# Reading an interface: substitutions in a minibinder against a PDZ domain

The target is a PDZ domain-containing protein from Bacillales. PDZ domains are small protein-interaction modules, many of which recognize the tail ends of other proteins. The binder is a 94-residue minibinder. Every structure and every outcome below comes from computation, not from an experiment, so whether any of these designs truly binds is unknown.

Target sequence: NAVIAAYQKAGKQVKYSFNGIFASSVVSDMPAKGKIEVGDKIISADGKTYESAEKLIDYISSKKAGEKVTFHIERDTKEKTVVIVLKSFPDDPKRAGIGVALYTDRNVKV

Starting design: MSEEEKEKLVKAFKKLLKVVRKVLKEEFGIEFDDDSDIIVRSSTSIAETNERLLGALKRFMKENNEDGDVYLSESGRLVIEKYDEDKSLSFIFI

Modelled complex:
Amino acid sequence: NAVIAAYQKAGKQVKYSFNGIFASSVVSDMPAKGKIEVGDKIISADGKTYESAEKLIDYISSKKAGEKVTFHIERDTKEKTVVIVLKSFPDDPKRAGIGVALYTDRNVKV
Amino acid sequence: MSEEEKEKLVKAFKKLLKVVRKVLKEEFGIEFDDDSDIIVRSSTSIAETNERLLGALKRFMKENNEDGDVYLSESGRLVIEKYDEDKSLSFIFI
């Protein structure tokens, strides 16, 4: 753990091995509820894979409320396809999403 | 990932969300209810807000000896990294 902080303080790049993007939370009253569950691995969105949750969220955020995103996910070692229609966020109608918090799982390579 | 590992990560993430929510309320007057505790608004259109939030979170992590980092992505989104052994977990708020 200290290795990562020390590398960044010294100006060195930290290299990672990508393990996947996973759902850490699902918001009630948003479209992902009942379609995505905590622990689901997000394999692709609209046929494309992403190198991080940030990139995936950027893609989703480029879409408008009412548009669809087709996800391929892995749950309990089985692949599933879910289609989710984006909904405006309650406090910012200019932005739309599906109501999921994501994380990127990586291993550190030094 | 085992069910136990998933529960630990979700719990750690929720602790960090409470800090983000507290800072947003105290610094920016933005409040979220319990049903929306993972909805944290962050966008390139409010980059100034994210910079101030970043400073507050870095201070919190230092004061609490949290092993991780906080930074803004290229798109201006707040990223919270937590380190656990040889893993780095990056949480992004929508």
């Amino acid at each position: 753990n200290a290795v990562i902080a020390a590398y960044q303080k010294a100006g060195k790049q930290v290299k990672y091995s990508f393990n996947g993007i996973f759902a850490s939370s699902v918001v009630s009253d948003m479209p992902a509820k009942g379609k995505i569950e905590v622990g689901d691995k997000i394999i692709s969105a609209d046929g494309k894979t992403y190198e991080s949750a940030e990139k995936l969220i950027d893609y989703i955020s480029s879409k408008k409320a009412g548009e669809k995103v087709t996800f391929h996910i892995e749950r309990d070692t089985k692949e599933k396809t879910v289609v989710i229609v984006l909904k405006s966020f309650p406090d910012d109608p200019k932005r739309a999403g599906i109501g999921v918090a994501l994380y990127t799982d990586r291993n550190v390579k030094v | 990932m085992s069910e136990e590992e998933k529960e630990k990560l979700v719990k750690a993430f929720k602790k960090l969300l409470k800090v983000v929510r507290k800072v947003l309320k105290e610094e920016f007057g933005i409040e979220f209810d319990d049903d929306s505790d993972i909805i944290v608004r962050s966008s390139t259109s409010i980059a100034e807000t994210n910079e101030r939030l970043l400073g507050a979170l870095k201070r919190f992590m230092k004061e609490n000896n949290e092993d991780g980092d906080v930074y803004l992505s290229e798109s201006g989104r707040l990223v919270i990294e937590k380190y656990d052994e040889d893993k780095s977990l990056s949480f992004i708020f929508i």

At the start, the core of the modelled complex is a strand pairing. The binder's strand 3 lies along the target strand that holds Y103 to V108, with backbone hydrogen bonds from binder D86, S88 and S90 to target V108, R106 and T104. Around it, K87 forms a salt bridge with target D105, and F91 rests against target S24 and Y103. Binder helix 1 adds L9, against target Y103, and F13, against target S25 and A101. At the edges, R77 reaches target D58 on a helix, Y83 covers target N1 and I4, and R41 lies against target D91 in a loop.

Each candidate below changes one or two residues of the running best and is compared with it. A candidate that ranks better becomes the new running best; otherwise the running best stays as it was.

## K87R and S90A

Both substitutions fall on binder strand 3. K87 forms a salt bridge with target D105. S90 has a backbone pairing with target T104 and also a hydrogen bond to target R106.

The candidate ranks far better and becomes the running best. R87 keeps the salt bridge with D105, and A90 keeps the backbone pairing while giving up the bond to R106. Since the two changes arrive together, neither can take the credit. One inference is that the strand pairing matters more here than the extra hydrogen bond from S90.

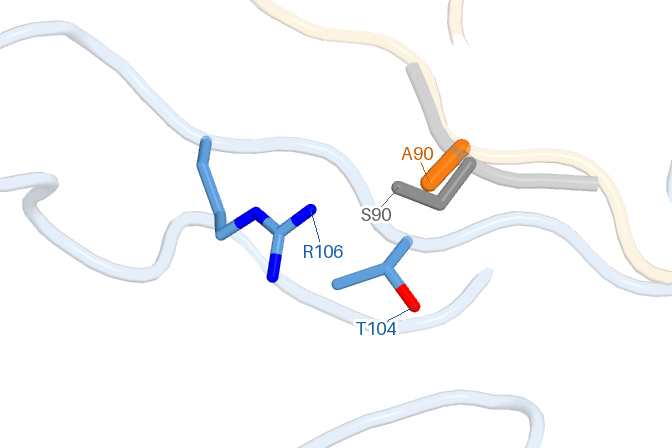
S90A, with the old side chain in gray, the new one in orange, and target residues T104 and R106 in blue. The close-ups each come from a single predicted structure, whose polar contacts are dashed; only those that persist from model to model count as bonds in the text.

## I94N

I94 sits at the end of strand 3. In the running best it has no steady contact with the target, though target I57 and V100 are in its neighborhood.

Predicted affinity decreases, and I94 is kept. This is a useful puzzle, because N94 appears to gain a good deal: contact with target I57, a hydrogen bond to target S61 and a backbone pairing with target V100. Elsewhere, R41 loses its contact with target D91. The contacts alone don't explain the result, and they warn against judging a design by counting hydrogen bonds.

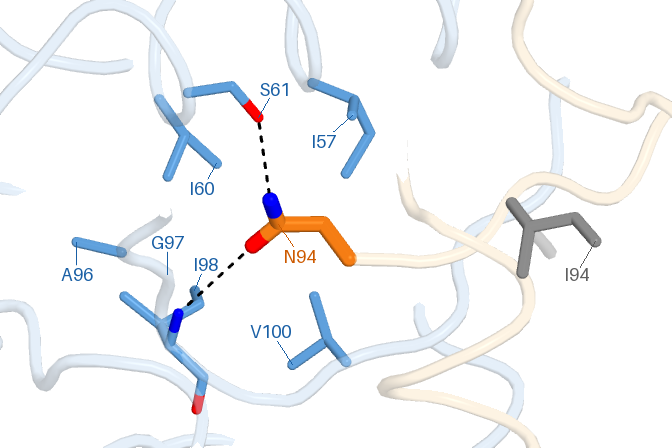
I94N, with the old binder laid onto the new pose, near target residues I57, S61 and V100.

## T44S

T44 opens binder helix 3 and rests against target D92 and R95. Serine keeps the hydroxyl but lacks threonine's methyl group.

The candidate is inferior by the score, so T44 stays. S44 has no steady contact with the target. The likely reason is the lost methyl, which leaves less side chain to fill the space. Two gains elsewhere, V10 against target V38 and a hydrogen bond from Y83 to target Q8, don't make up for it.

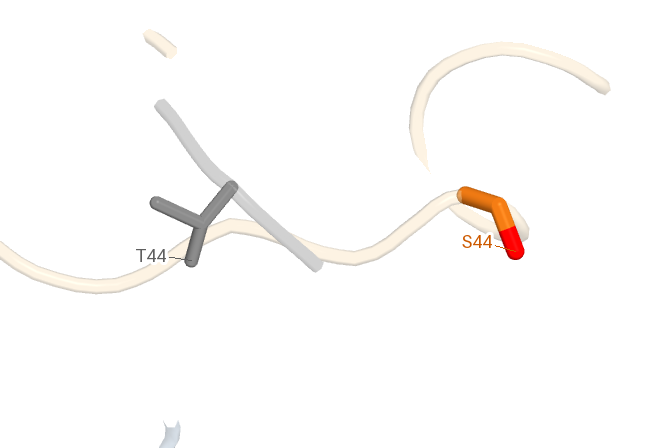
T44S, with the old binder laid onto the new pose and no target residue close enough to be drawn.

## L9A

L9 is on helix 1, where it touches target S24 and Y103. Alanine removes most of that greasy side chain.

The modelled interaction gets stronger, and A9 is carried forward. A9 still meets Y103 but no longer S24. One helix turn away, K6 now lies against target F22 and its side chain hydrogen-bonds to the backbone of target G39. The smaller residue may let the helix settle in a way that brings K6 into play, though this is only an inference. The gain also comes despite losses: R41 gives up a salt bridge with target D91, and F91 its contact with S24.

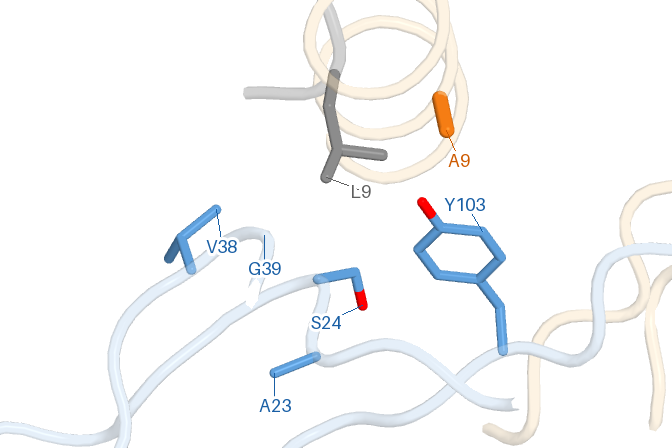
L9A, near target residues S24, G39 and Y103.

## S42W and D84N

S42 is in a binder loop, where its backbone hydrogen-bonds to target R95. D84, on strand 2, has only a marginal approach to target N1.

The calculation disfavors this pair, and neither change is kept. W42 finds no steady contact with the target and the backbone bond to R95 is gone; N84 makes no steady contact either. A large aromatic side chain helps only if it has a surface to cover, and here the model shows none. The two effects can't be separated.

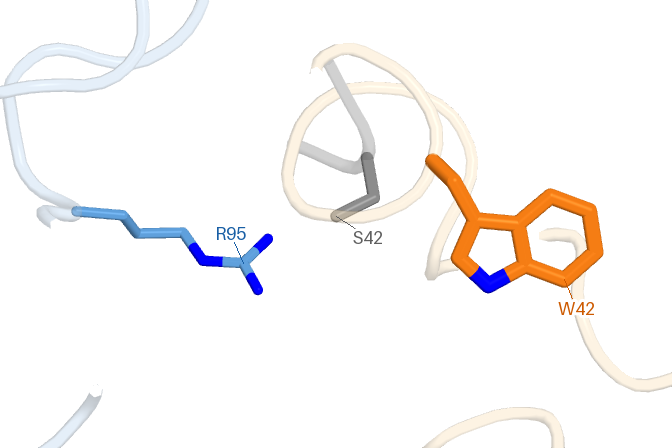
S42W, near target residue R95.

## E31D

E31 is in a loop and has no steady contact with the target. Aspartate carries the same negative charge on a shorter side chain.

The candidate ranks about level with the running best, which is left unchanged. D31 doesn't reach the target either, so a neutral result is unsurprising. Some contacts do appear elsewhere, including a salt bridge from R41 to target D91 and a hydrogen bond from T44 to target D92, yet they bring no predicted gain.

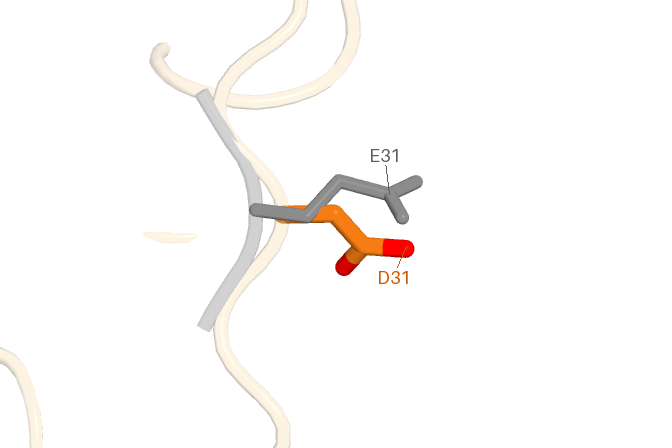
E31D, with no target residue close enough to be drawn.

## D67S and D86N

Both substitutions replace a negatively charged loop residue with a neutral one. The D67 side chain hydrogen-bonds to the backbone of target N1. D86 bonds to target N107 through both its backbone and its side chain, and pairs backbone to backbone with target V108.

Predicted affinity increases, and both changes join the running best. On paper the interface shrinks: S67 has no steady contact with the target, and N86 keeps only the pairing with V108. The contacts don't explain the gain, and this candidate can't show which change matters. It does suggest that neither aspartate's hydrogen bonds are essential.

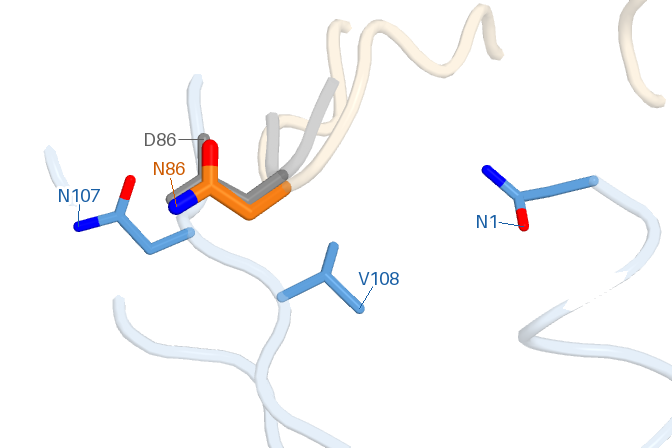
D86N, near target residues N107 and V108.

## F91G

F91 is on strand 3, with its ring against target Y103. Glycine has no side chain at all.

The candidate ranks far worse, and F91 stays. The model no longer places G91 against the target with any confidence. The probable cause is the loss of the aromatic ring, which offers Y103 a broad greasy surface that glycine can't replace.

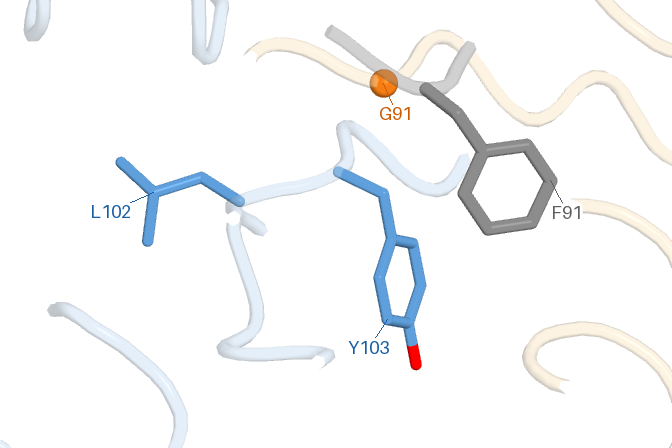
F91G, near target residues L102 and Y103.

## V40L and S67D

V40, on helix 2, sits in a greasy pocket formed by target V27, M30, F89 and P90. S67 has no steady contact, and this substitution restores the aspartate of the starting design.

By the score the pair is inferior, and the running best keeps V40 and S67. L40 touches the same four target residues, D67 regains contact with target N1, and I94 meets target I57. Nothing in these contacts accounts for the drop. Leucine may be a little too large for a pocket that valine already fills, but D67 could equally be responsible.

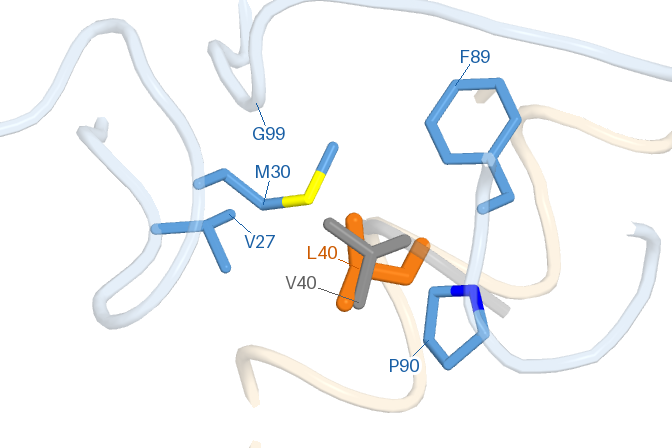
V40L, near target residues V27, M30, F89 and P90.

## M1Q and S88Y

M1, at the start of the chain, lies against target F22, Y103 and D105. S88, in the middle of strand 3, touches target Y16 and pairs through its backbone with target R106.

The modelled interaction gets much weaker, so both original residues remain. Neither Q1 nor Y88 is placed with confidence. A polar side chain replacing a greasy one at position 1, or a bulky ring replacing a small side chain in the paired strand, could each do damage; the candidate doesn't say which does.

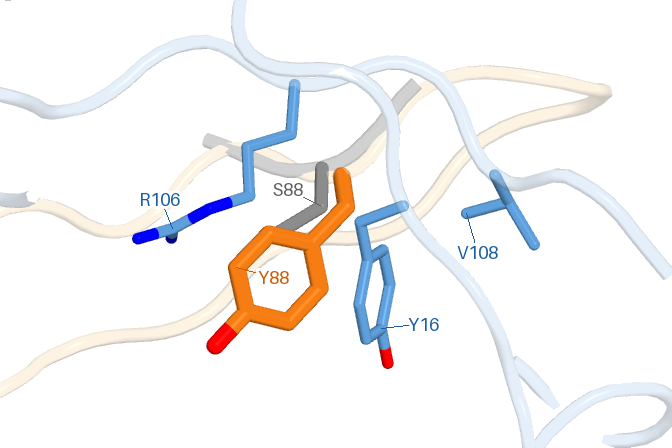
S88Y, near target residues Y16, R106 and V108.

## R41M

R41 is a loop residue lying against target D91. Methionine is also long, but it carries no charge.

This substitution is strongly disfavored by the calculation, and R41 is retained. M41 makes only glancing contact with D91. The natural inference is that a positive charge suits this acidic residue and an uncharged chain does not. New contacts from T44, F91 and I92 to target D92, S24 and L102 don't rescue the candidate.

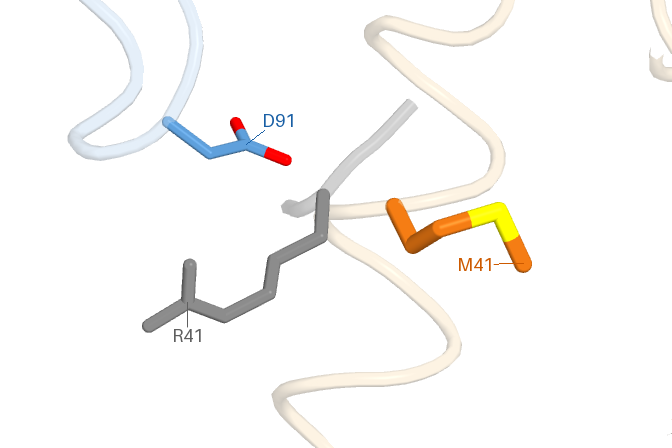
R41M, near target residue D91.

## S42M and A90S

S42 now has only marginal contact with target F89, D91, D92 and R95. A90 pairs through its backbone with target T104, and this substitution brings back the serine of the starting design.

The candidate ranks worse, and S42 and A90 stay. M42 has no steady contact with the target. S90 keeps the pairing with T104 but doesn't recover its earlier bond to target R106. Contacts also shift nearby, with I39, V40 and R41 losing their hold on target A101, M30 and D91 respectively. The blame can't be divided between the two changes.

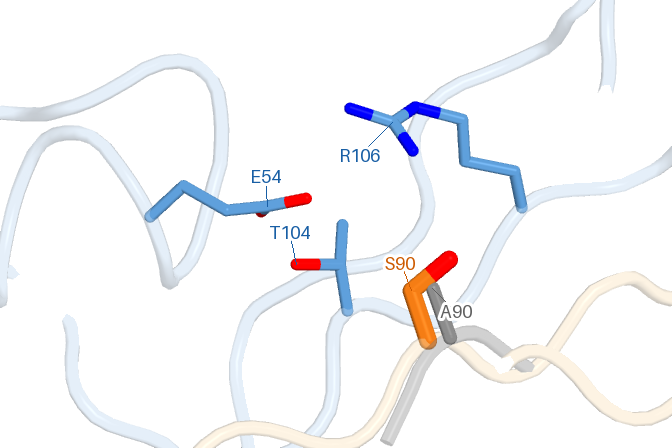
A90S, near target residues T104 and R106.

## V10T

V10 is on helix 1, against target V38. Threonine is close to valine in size but swaps a methyl group for a hydroxyl.

Predicted affinity decreases sharply, and V10 is kept. T10 hardly meets V38, and contacts from K6 to target F22, V40 to target M30 and Y83 to target N1 disappear too. A likely reason is polarity, since a hydroxyl is a poorer partner than a methyl for a greasy valine.

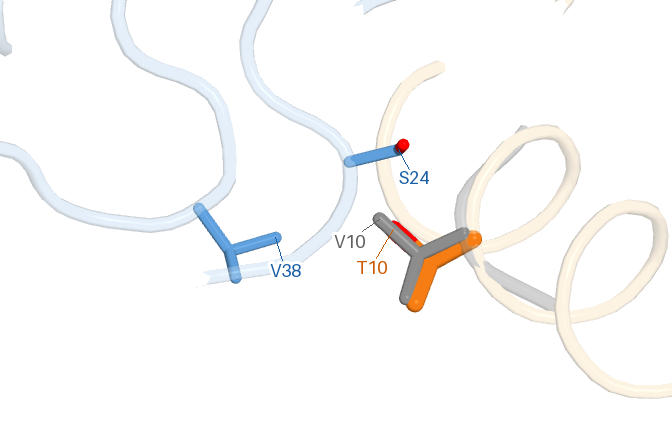
V10T, near target residues S24 and V38.

## D37E and N86D

D37, on helix 2, has no steady contact with the target, and glutamate keeps its charge. N86 pairs backbone to backbone with target V108, and here it returns to aspartate.

The running best is superior to this candidate and remains in place. E37 still doesn't touch the target. D86 keeps the pairing with V108 and regains a hydrogen bond to target N107, so the contacts don't explain the decline. As with position 67, aspartate again appears in a losing pair, but its own share is unproven.

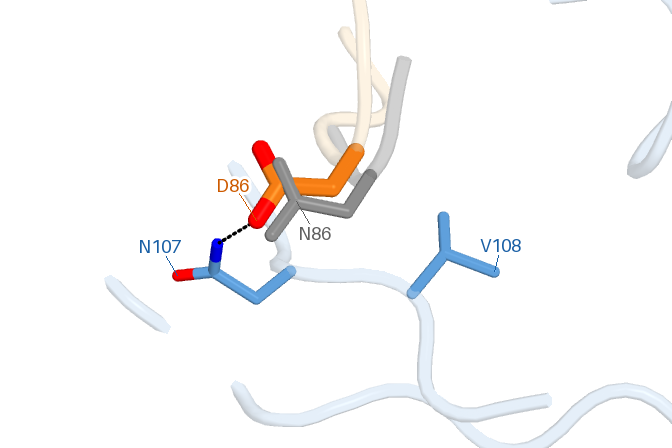
N86D, near target residues N107 and V108.

## Y83I

Y83 is on strand 2, covering target N1 and I4. Isoleucine is greasy but smaller, with no ring and no hydroxyl.

The substitution makes the modelled interaction weaker, so Y83 stays. I83 touches the same two target residues, which leaves the listed contacts silent on the cause. The smaller side chain perhaps covers them less fully.

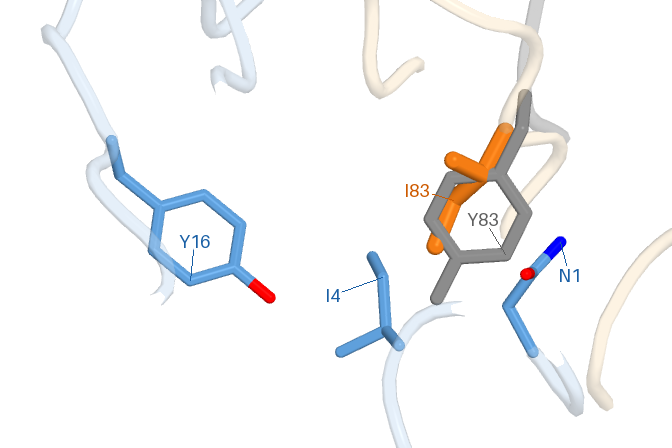
Y83I, near target residues N1 and I4.

## R87Q

R87, on strand 3, forms a salt bridge with target D105. Glutamine is polar but uncharged.

The candidate ranks far worse, and R87 is retained. Q87 has no confidently modelled placement. Loss of the positive charge opposite D105 is the simplest explanation.

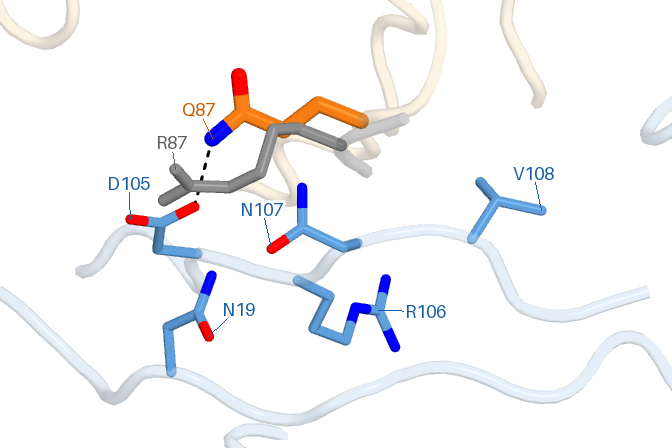
R87Q, near target residues D105 and R106.

## R77Q and E81R

R77, on strand 2, contacts target I57, forms a salt bridge with target D58 and hydrogen-bonds to target S61. E81, on the same strand, comes only marginally near target Y16.

The calculation strongly disfavors the pair, and neither change is adopted. Both new residues lack a trustworthy position in the model. Losing the charge that faces D58 is a plausible cause, but reversing the charge at 81 may contribute.

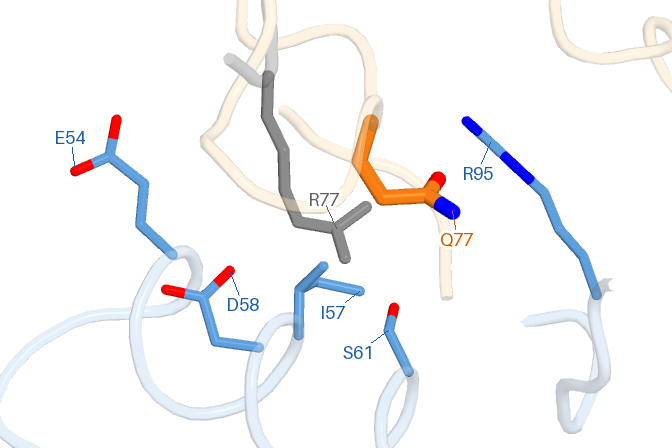
R77Q, near target residues I57, D58 and S61.

## The final design

The overall best carries K87R, S90A, L9A, D67S and D86N. It ranks far better than the starting design, and its predicted interface is confident.

Final design: MSEEEKEKAVKAFKKLLKVVRKVLKEEFGIEFDDDSDIIVRSSTSIAETNERLLGALKRFMKENNESGDVYLSESGRLVIEKYDENRSLAFIFI

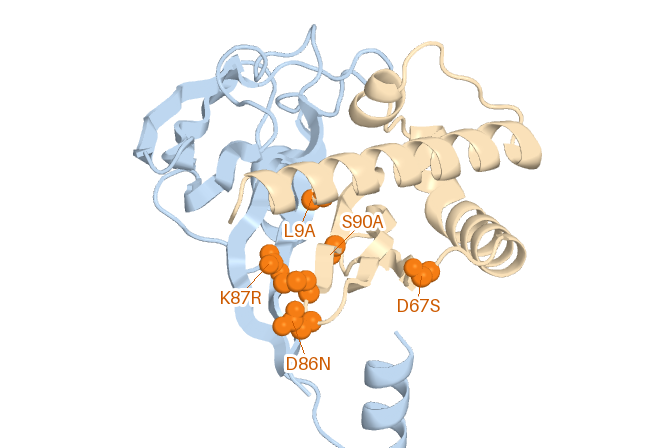
The whole final complex, with the target in pale blue, the binder in pale orange, and the side chains that differ from the start as orange spheres.

## What this target wants from a binder

The predictions favor a strand laid along target T104 to V108, paired through the backbones of binder residues 86, 88 and 90. Small side chains fit this strand: alanine at 90 and serine at 88 are in the best design, although their alternatives were tried only alongside other changes.

Positive charge belongs opposite the target's acidic residues. Arginine is favored at 87, facing D105, and at 41, beside D91; uncharged replacements there rank far worse. Arginine at 77, near D58, probably follows the same rule, but it was tested only in a pair.

Greasy contacts need the right size as well as the right character. Phenylalanine at 91 serves Y103, valine at 10 serves V38, and tyrosine at 83 covers N1 and I4. At position 9, however, alanine is preferred to leucine. Valine at 40 and methionine at 1 look worth keeping, with the doubt that comes from paired tests. At the edge, threonine at 44 is preferred to serine, and isoleucine at 94 to asparagine.

Best avoided are uncharged residues at 41 and 87, glycine at 91, and a polar swap at 10. Large side chains at 42 found no steady contact in either attempt. Aspartate at 67 and 86 is also best left out, more tentatively. Above all, an added hydrogen bond is no guarantee of a better prediction: several candidates gained one and still ranked worse.